The target was a bacterial cupin domain protein: MHECQDGNWLDVQGLGERLPKELFETICKGSKGFRLERIVSEGQASPEGFWYEQEQAEWVMIVQGEAGLLFADADQERVMRAGDYVYIEPCRRHRVTWTSPTEKTIWLAIFFDT

The starting binder was a nanobody: QVQLQESGGGLVQAGGSLRLSCAASGHTFSINSMGWFRQAPGKEREFVGAIRLSSGFTSYADSVKDRFTISRDNAKNTVYLEMNNLKPEDTAVYYCAATKSERFTVGYDDYLDYWGQGTQVTVSS

Predicted starting complex, target first:
Amino acid sequence: MHECQDGNWLDVQGLGERLPKELFETICKGSKGFRLERIVSEGQASPEGFWYEQEQAEWVMIVQGEAGLLFADADQERVMRAGDYVYIEPCRRHRVTWTSPTEKTIWLAIFFDT
Amino acid sequence: QVQLQESGGGLVQAGGSLRLSCAASGHTFSINSMGWFRQAPGKEREFVGAIRLSSGFTSYADSVKDRFTISRDNAKNTVYLEMNNLKPEDTAVYYCAATKSERFTVGYDDYLDYWGQGTQVTVSS
């Protein structure tokens, strides 16, 4: 089914004072490979030895908070803060090394075919 | 409600091969990805690999990347784990898992919606 929602990207009212697991919400999904996702983190990170590897391109921004992003082909993580964005090429392995444990980090991710 | 049933586990000699199956039943149209995890005695459950059902795209843990292959048979609602060049350290209970999530997420096992009961794989030297 189609899913496109209006709302407030910063709204965390229903999530409580502590977020035990990351929240992933599809905010909008098109029929031709486009997907817009909202992610809320609070201290969660990719497990050691695990990498994401996705066939679609990803453009991702931190709207609020901070996190570490590490590409498998890079020597150092990128520290991302509010307003920072990164393009992740298709199939490029990456992992989230940390997210702030003291505030909610809110991500905006766009997935699309190239 | 989705049920997952693993099969194909057993005893195999080091260097050998084994193929596990995971059959999904119930509301399978809601599942976007399936994956494999394993847990050795005294260790935490760890990610092995996953497949996006719509496209067949796969991703693997580094420890198994060149030896294990995940495939799917959509007509049977089944995914497979082909394990080659098996080592004693591959000995574990192997679990099939599935998620409704649109993101191909394989981080924490707490984000997976459905789990199988597990099948034992034992690799002898």
């Amino acid at each position: 089914m189609h899913e496109c929602q209006d709302g407030n990207w910063l709204d965390v009212q229903g999530l409580g004072e502590r977020l035990p697991k990351e929240l992933f919400e599809t905010i909008c999904k098109g029929s031709k490979g486009f997907r817009l996702e909202r992610i809320v983190s609070e201290g969660q990170a990719s497990p050691e030895g695990f990498w994401y590897e996705q066939e679609q391109a990803e453009w991702v921004m931190i709207v609020q908070g901070e996190a570490g992003l590490l590409f498998a082909d890079a020597d150092q993580e990128r520290v991302m803060r509010a307003g920072d964005y990164v393009y992740i090429e298709p199939c490029r392995r990456h992992r989230v090394t940390w997210t702030s444990p003291t505030e909610k980090t809110i991500w905006l991710a766009i997935f699309f075919d190239t | 409600q989705v049920q997952l049933q693993e099969s194909g586990g057993g005893l195999v000699q080091a260097g050998g091969s084994l193929r596990l199956s995971c059959a999904a039943s119930g509301h399978t149209f809601s599942i976007n990805s399936m994956g494999w995890f394993r847990q050795a005695p005294g260790k935490e459950r760890e990610f092995v690999g996953a497949i996006r059902l719509s496209s067949g795209f796969t991703s693997y843990a580094d420890s198994v990347k060149d030896r294990f292959t995940i495939s799917r048979d959509n007509a049977k609602n089944t995914v497979y784990l082909e394990m080659n060049n098996l080592k004693p350290e591959d000995t574990a209970v192997y679990y099939c898992a599935a998620t409704k999530s649109e993101r191909f997420t394989v981080g924490y096992d707490d984000y997976l919606d459905y789990w199988g009961q597990g099948t034992q794989v034992t690799v002898s030297s």

The site combined strand residues, including Phe24, Arg35 and Glu37, with loops around Lys21 and from Gln44 to Glu55. The nanobody's CDR3 spanned strands and loops, CDR2 lay against target Glu53 to Glu55, and the framework reached target Phe50, Trp51 and Arg93. Numbering is sequential along each chain, not by an antibody scheme. Every structure, gain, loss and tie described here was computed, not measured.

## Step 1: positions 104 and 108

Between the starting design and p.Phe104Tyr + p.Tyr108Leu, neither was the clearly better predicted binder. In CDR3, residue 104 shifted from target Gln54 to Glu53. Leu108 gave up tyrosine's hydrogen bond to the target Ala45 backbone but packed against Pro47, Phe50 and Tyr52. Two packing contacts elsewhere disappeared, so gains and losses may have balanced. The starting design was kept.

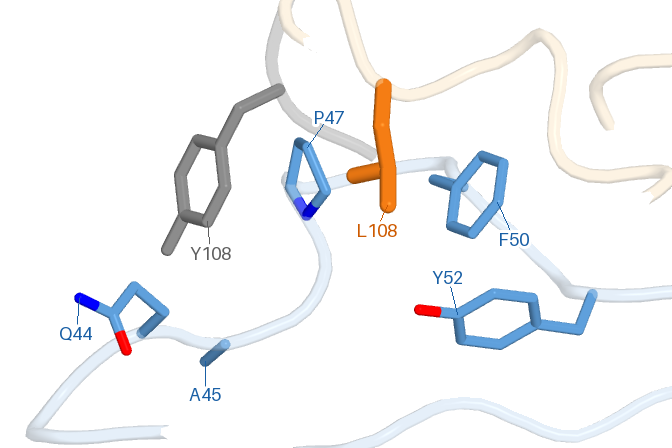
p.Tyr108Leu near target Ala45, Pro47, Phe50 and Tyr52, with the old side chain gray, the new one orange and target residues blue. Throughout, dashed lines are the polar contacts of just the one model drawn; only those that persist from model to model count as bonds in the text.

## Step 2: positions 108 and 111

The pair p.Tyr108Asp + p.Tyr111Trp weakened predicted binding. The two CDR3 tyrosines had hydrogen-bonded to the target backbone at Ala45 and Glu22, respectively. Aspartate is short and charged and tryptophan is bulkier, but the variant could not be placed reliably, leaving the cause open.

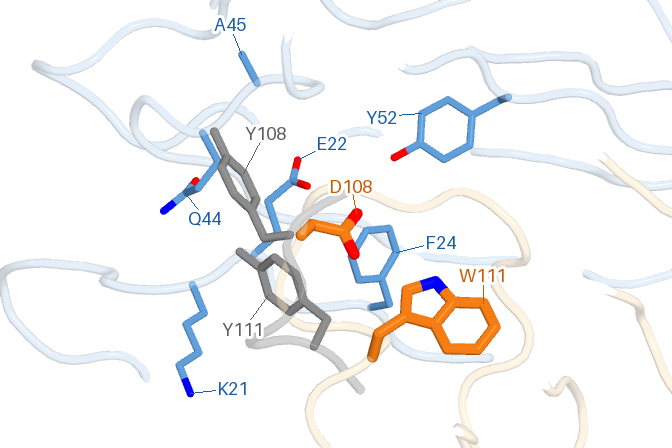
p.Tyr108Asp + p.Tyr111Trp laid onto the earlier pose, near target Lys21, Glu22 and Ala45.

## Step 3: positions 52 and 57

The CDR2 mutant p.Arg52Lys + p.Phe57Leu was classed as affinity-reducing in the prediction. Arg52 had formed a salt bridge with target Glu55, while Phe57 lay across Glu53, Gln54, Glu55 and Cys91. The substitutions kept charge and hydrophobicity but changed shape, and no dependable pose emerged.

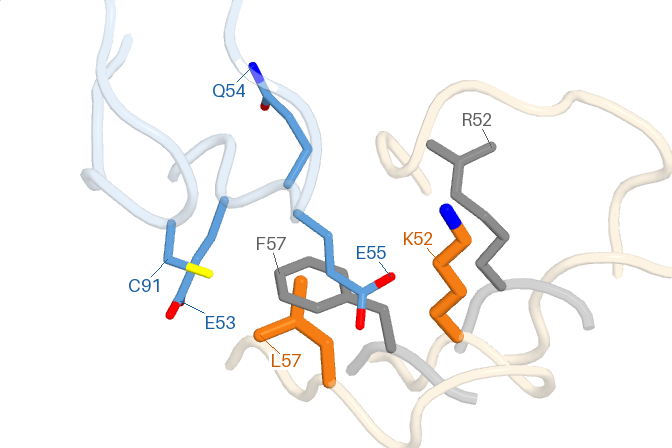
p.Arg52Lys + p.Phe57Leu near target Glu53, Gln54, Glu55 and Cys91.

## Step 4: positions 57 and 106

Against p.Phe57Val + p.Val106Leu, the best design so far remained the better predicted binder. The variant's placement was uncertain. Valine probably covered less of the target than Phe57's ring, while leucine enlarged a CDR3 residue already resting on target Phe50.

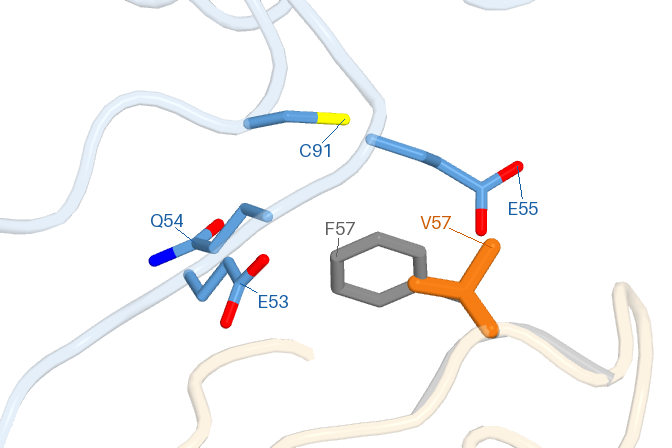
p.Phe57Val laid onto the earlier pose, near target Glu53 to Glu55 and Cys91.

## Step 5: positions 105 and 107

The pair p.Thr105Val + p.Gly107Tyr left predicted binding about unchanged. Valine, similar in shape to threonine, kept the contact with target Tyr52. Gly107 had only grazed target Pro47, whereas tyrosine met Phe50, Trp51 and Tyr52. Binder Tyr111, however, lost its packing on target Glu22, and the pair was not kept.

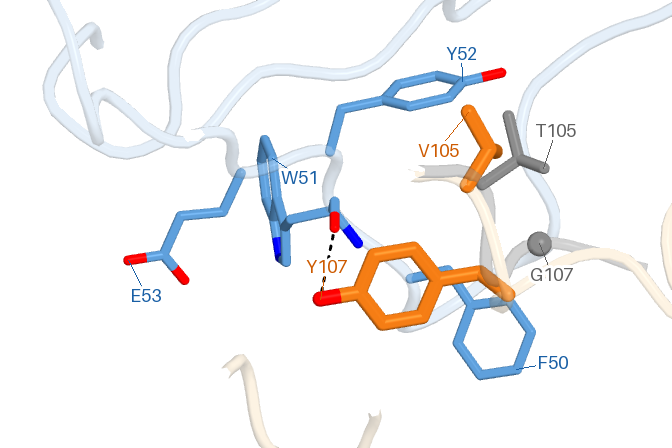
p.Thr105Val + p.Gly107Tyr near target Phe50 to Glu53, with the old binder laid onto the new pose.

## Step 6: positions 57 and 103

The mutant p.Phe57Ile + p.Arg103Lys was predicted to be affinity-reducing. Arg103 in CDR3 had packed against target Phe24 and Phe111 and formed salt bridges with Glu37 and Glu58. Lysine lacks its flat, branched tip, but losing the Phe57 ring could equally explain the result. No reliable pose was found.

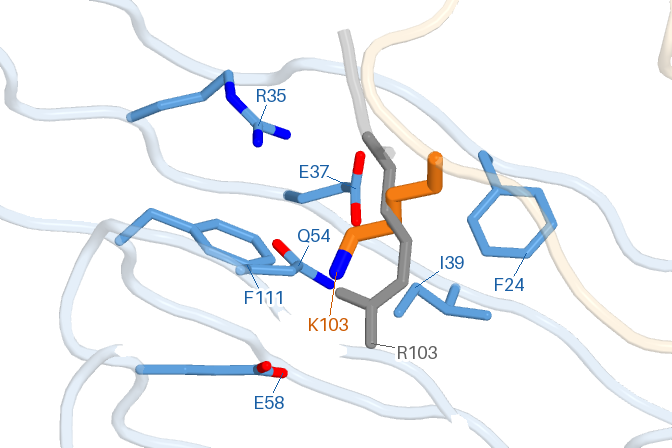
p.Arg103Lys laid onto the earlier pose, near target Phe24, Glu37, Glu58 and Phe111.

## Step 7: positions 55 and 105

Compared with p.Ser55Tyr + p.Thr105Leu, the best design so far was expected to bind better. Ser55 in CDR2 had hydrogen-bonded to target Glu55, and Thr105 had rested on target Tyr52. Larger side chains may have crowded these contacts, though the model was too uncertain to show it.

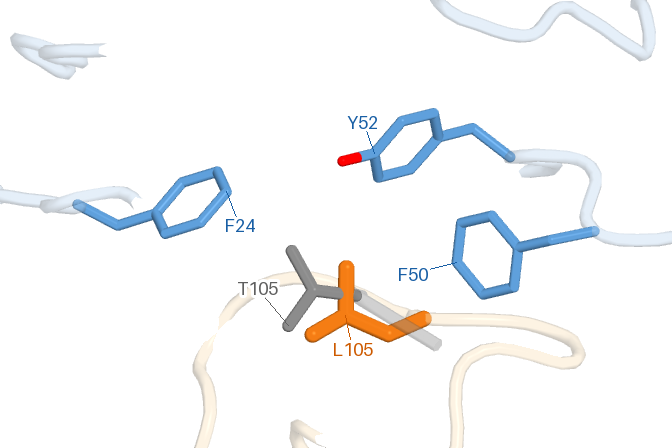
p.Thr105Leu near target Phe24, Phe50 and Tyr52.

## Step 8: positions 57 and 107

The pair p.Phe57Asn + p.Gly107Trp weakened modelled binding and left the pose unresolved. Tryptophan added considerable bulk where glycine had skimmed target Pro47. Every replacement of Phe57 had now fared worse, suggesting that its broad ring mattered, although each came with a second mutation.

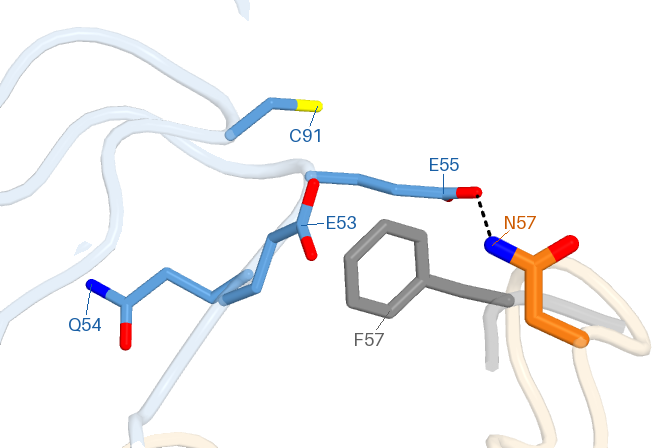
p.Phe57Asn near target Glu53 to Glu55 and Cys91.

## Step 9: positions 52 and 108

The prediction classed p.Arg52Tyr + p.Tyr108Gly as affinity-reducing. The pair removed both the charge that paired with target Glu55 and the side chain that reached target Ala45. Either loss could have mattered, and no trustworthy pose was obtained.

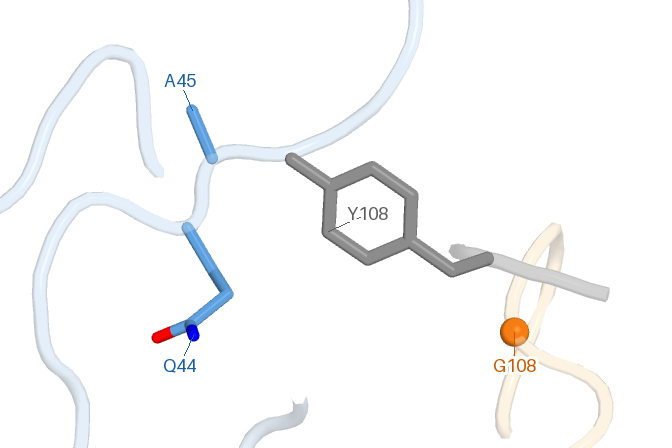
p.Tyr108Gly near target Gln44 and Ala45.

## Step 10: positions 103 and 109

Of the best design so far and p.Arg103Asn + p.Asp109Glu, the variant was the better predicted binder and was carried forward. Asn103 traded arginine's packing and salt bridges for hydrogen bonds to target Arg35 and Glu37; a neutral amide can serve both charges. Binder Glu102 gained a salt bridge to target Arg35, and Tyr108 reached target Phe50. Residue 109, also in CDR3, had no steady target contact before or after, so its contribution was unclear.

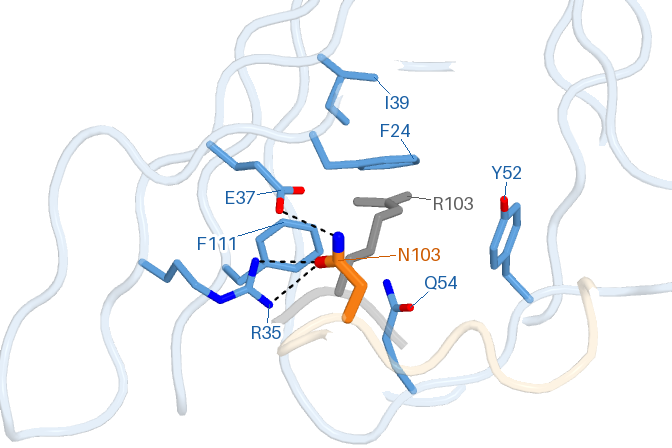
p.Arg103Asn near target Phe24, Arg35 and Glu37.

## Step 11: positions 103 and 105

The pair p.Asn103Arg + p.Thr105Pro strengthened predicted binding and was kept, along with Glu109. The restored arginine again formed a salt bridge with target Glu37 and packed against Phe24, as well as Tyr52. Proline extended threonine's contact with target Tyr52 to Phe50 and Glu53. Its ring may have suited these aromatics and steadied CDR3, but the two mutations' effects could not be separated.

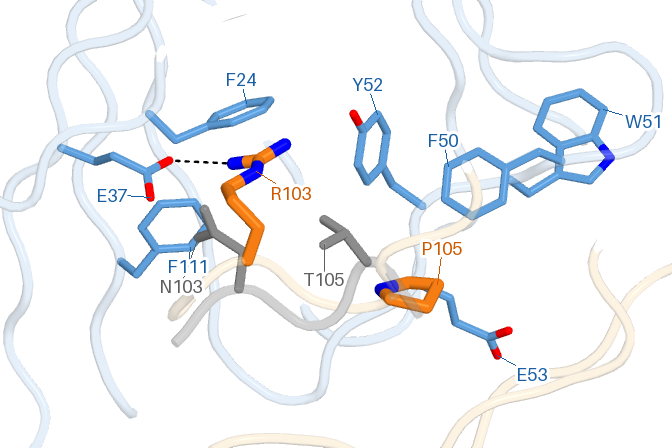
p.Asn103Arg + p.Thr105Pro near target Phe24, Glu37, Phe50 and Tyr52.

## Step 12: positions 32 and 107

The mutant p.Asn32Asp + p.Gly107Phe was predicted to be affinity-enhancing and became the best design so far. Phenylalanine packed against target Pro47 and Phe50, a nonpolar patch that glycine had only brushed. Framework Asp62 gained a backbone hydrogen bond with target Gly49, and Tyr108 left target Pro47 and met Lys21, while binder Asp110 and Tyr111 each lost a contact. Residue 32 in CDR1 made no steady contact in either form, so Phe107 was the likelier, though unproven, contributor.

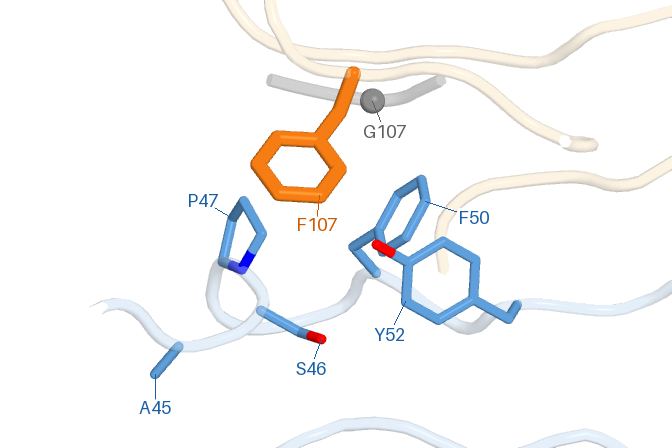
p.Gly107Phe near target Pro47, Phe50 and Tyr52.

## Step 13: positions 104 and 108

Set against p.Phe104Leu + p.Tyr108Trp, the best design so far was by far the better predicted binder. Phe104 had packed on target Gln54, whereas leucine only skimmed Glu53. Tyr108 had by now settled against target Lys21, Glu22 and Phe24, hydrogen-bonding to Glu22; tryptophan lay on Pro47 and Phe50 instead. Binder Asp62 also lost target Gly49, and Asp110 its salt bridge to target Lys21, suggesting a wider disturbance.

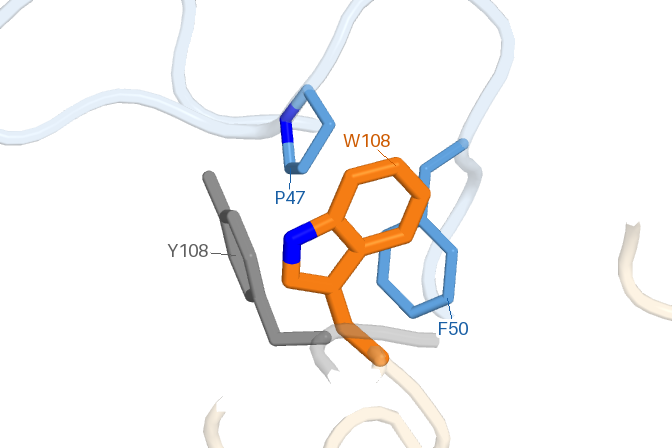
p.Tyr108Trp near target Pro47 and Phe50, with the old binder laid onto the new pose.

## Step 14: positions 104 and 107

The pair p.Phe104Tyr + p.Phe107Tyr greatly weakened predicted binding, despite adding only two hydroxyls. Tyr107 kept its packing and gained hydrogen bonds to target Glu22 and Tyr52. But Tyr104 made only glancing contact with target Gln54, Pro105 lost target Tyr52, and Arg103 approached the like-charged target Arg35. Both tyrosines had appeared in neutral pairs earlier, so the cost probably depended on their surroundings.

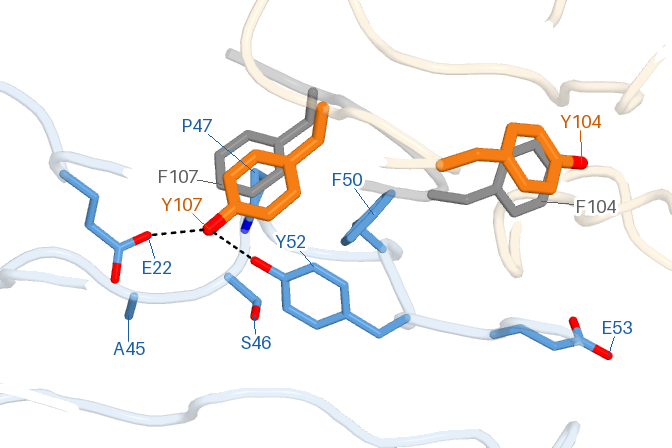
p.Phe104Tyr + p.Phe107Tyr near target Glu22, Pro47, Phe50, Tyr52 and Glu53.

## Step 15: positions 55 and 104

The mutant p.Ser55Leu + p.Phe104Val was computed to be strongly affinity-reducing, with no reliable pose. Leucine could not reproduce serine's side-chain hydrogen bond to target Glu55, and valine was probably too short to pack on target Gln54 as phenylalanine had.

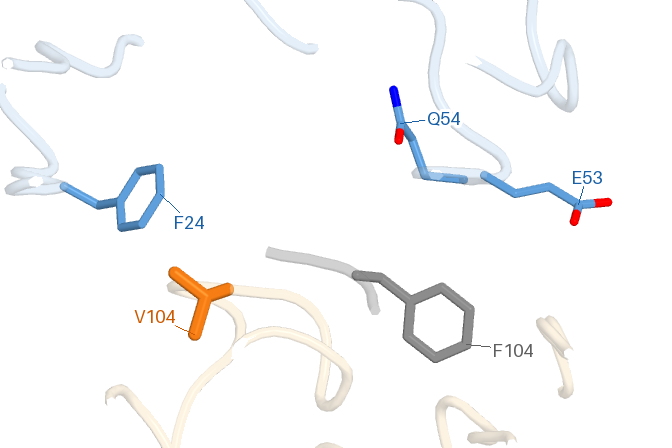
p.Phe104Val laid onto the earlier pose, near target Phe24, Glu53 and Gln54.

## Step 16: positions 59 and 108

Between p.Ser59Phe + p.Tyr108Asn and the best design so far, the latter was expected to bind far better. Ser59 in CDR2 had hydrogen-bonded to target Glu53, which a phenyl ring cannot do. Asparagine probably lacked Tyr108's reach across target Lys21, Glu22 and Phe24. The variant's position remained uncertain.

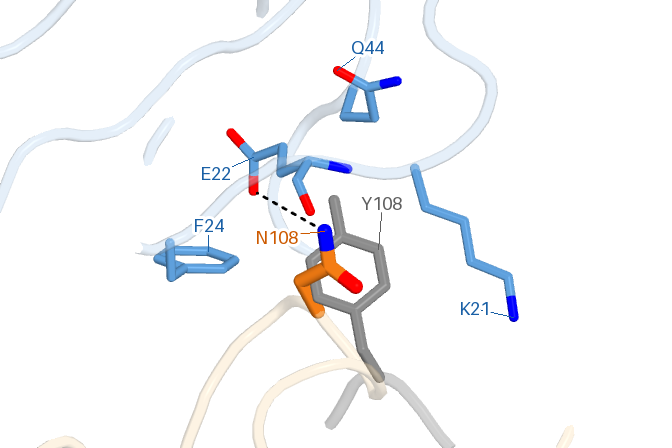
p.Tyr108Asn near target Lys21, Glu22 and Phe24.

## Step 17: positions 58 and 103

The pair p.Thr58Lys + p.Arg103Asp sharply weakened modelled binding and gave no credible pose. Thr58 in CDR2 had only brushed target Glu53. Aspartate replaced the partner of target Glu37 with a like charge, and repulsion would be consistent with neutral asparagine having been tolerated there.

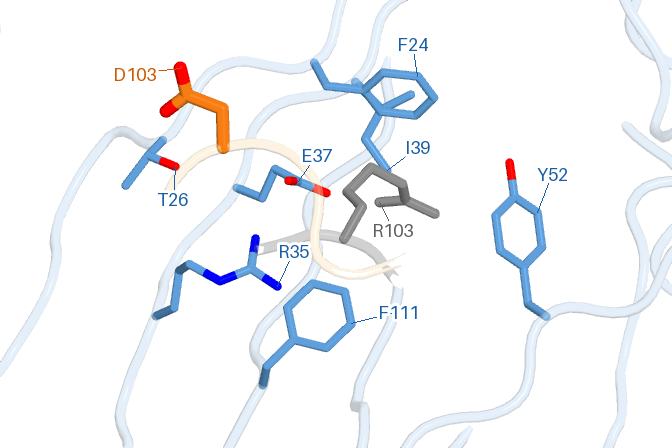
p.Arg103Asp laid onto the earlier pose, near target Phe24, Arg35 and Glu37.

## Step 18: positions 102 and 108

The prediction classed p.Glu102Gly + p.Tyr108Phe as strongly affinity-reducing. Glu102 in CDR3 had formed salt bridges with target Lys29 and Arg35; glycine offered only a backbone hydrogen bond to Glu37. Without a hydroxyl, Phe108 lost the bond to target Glu22 and moved to Pro47. Binder Ser59 and Asp62 also lost hydrogen bonds, and new contacts from Ser55 and Arg103 apparently did not compensate.

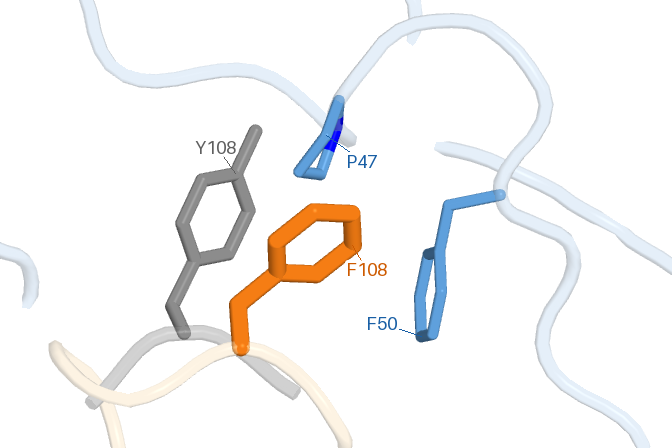
p.Tyr108Phe near target Pro47 and Phe50, with the old binder laid onto the new pose.

## The resulting design

The best design overall came from step 12 and carried p.Asn32Asp + p.Thr105Pro + p.Gly107Phe + p.Asp109Glu. It had a confidently modelled interface and was predicted to bind far better than the start.

Its sequence was: QVQLQESGGGLVQAGGSLRLSCAASGHTFSIDSMGWFRQAPGKEREFVGAIRLSSGFTSYADSVKDRFTISRDNAKNTVYLEMNNLKPEDTAVYYCAATKSERFPVFYEDYLDYWGQGTQVTVSS

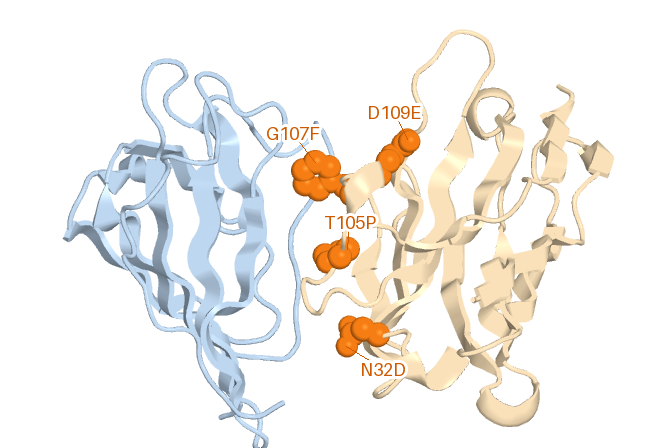
The final complex, with the target pale blue, the binder pale orange and side chains that differ from the start as orange spheres.

## What the target wants

The predictions favored a CDR3 with matched charges: Glu102 against target Lys29 and Arg35, Arg103 against target Glu37 (though asparagine was also accommodated), and Asp110 against target Lys21. They favored nonpolar rings, Pro105 and Phe107, around target Pro47, Phe50 and Tyr52, with Phe104 on target Gln54. Tyrosines at 108 and 111 supplied both packing and hydrogen bonds around target Glu22 and Phe24.

In CDR2, they favored Phe57 across target Glu53 to Glu55, Arg52 and Ser55 bonding to Glu55, and Ser59 bonding to Glu53. Framework Tyr60 and Asp62, never varied, held target Arg93.

Because mutations came in pairs, warnings about single positions remain inferences. The predictions argued against shrinking Phe57, putting bulky residues at 55 or 59, removing the charge at 102, placing an acid at 103, and replacing Phe104 or Tyr108 once Pro105 and Phe107 were present. Extra hydrogen bonds did not guarantee better predicted binding when neighboring packing suffered.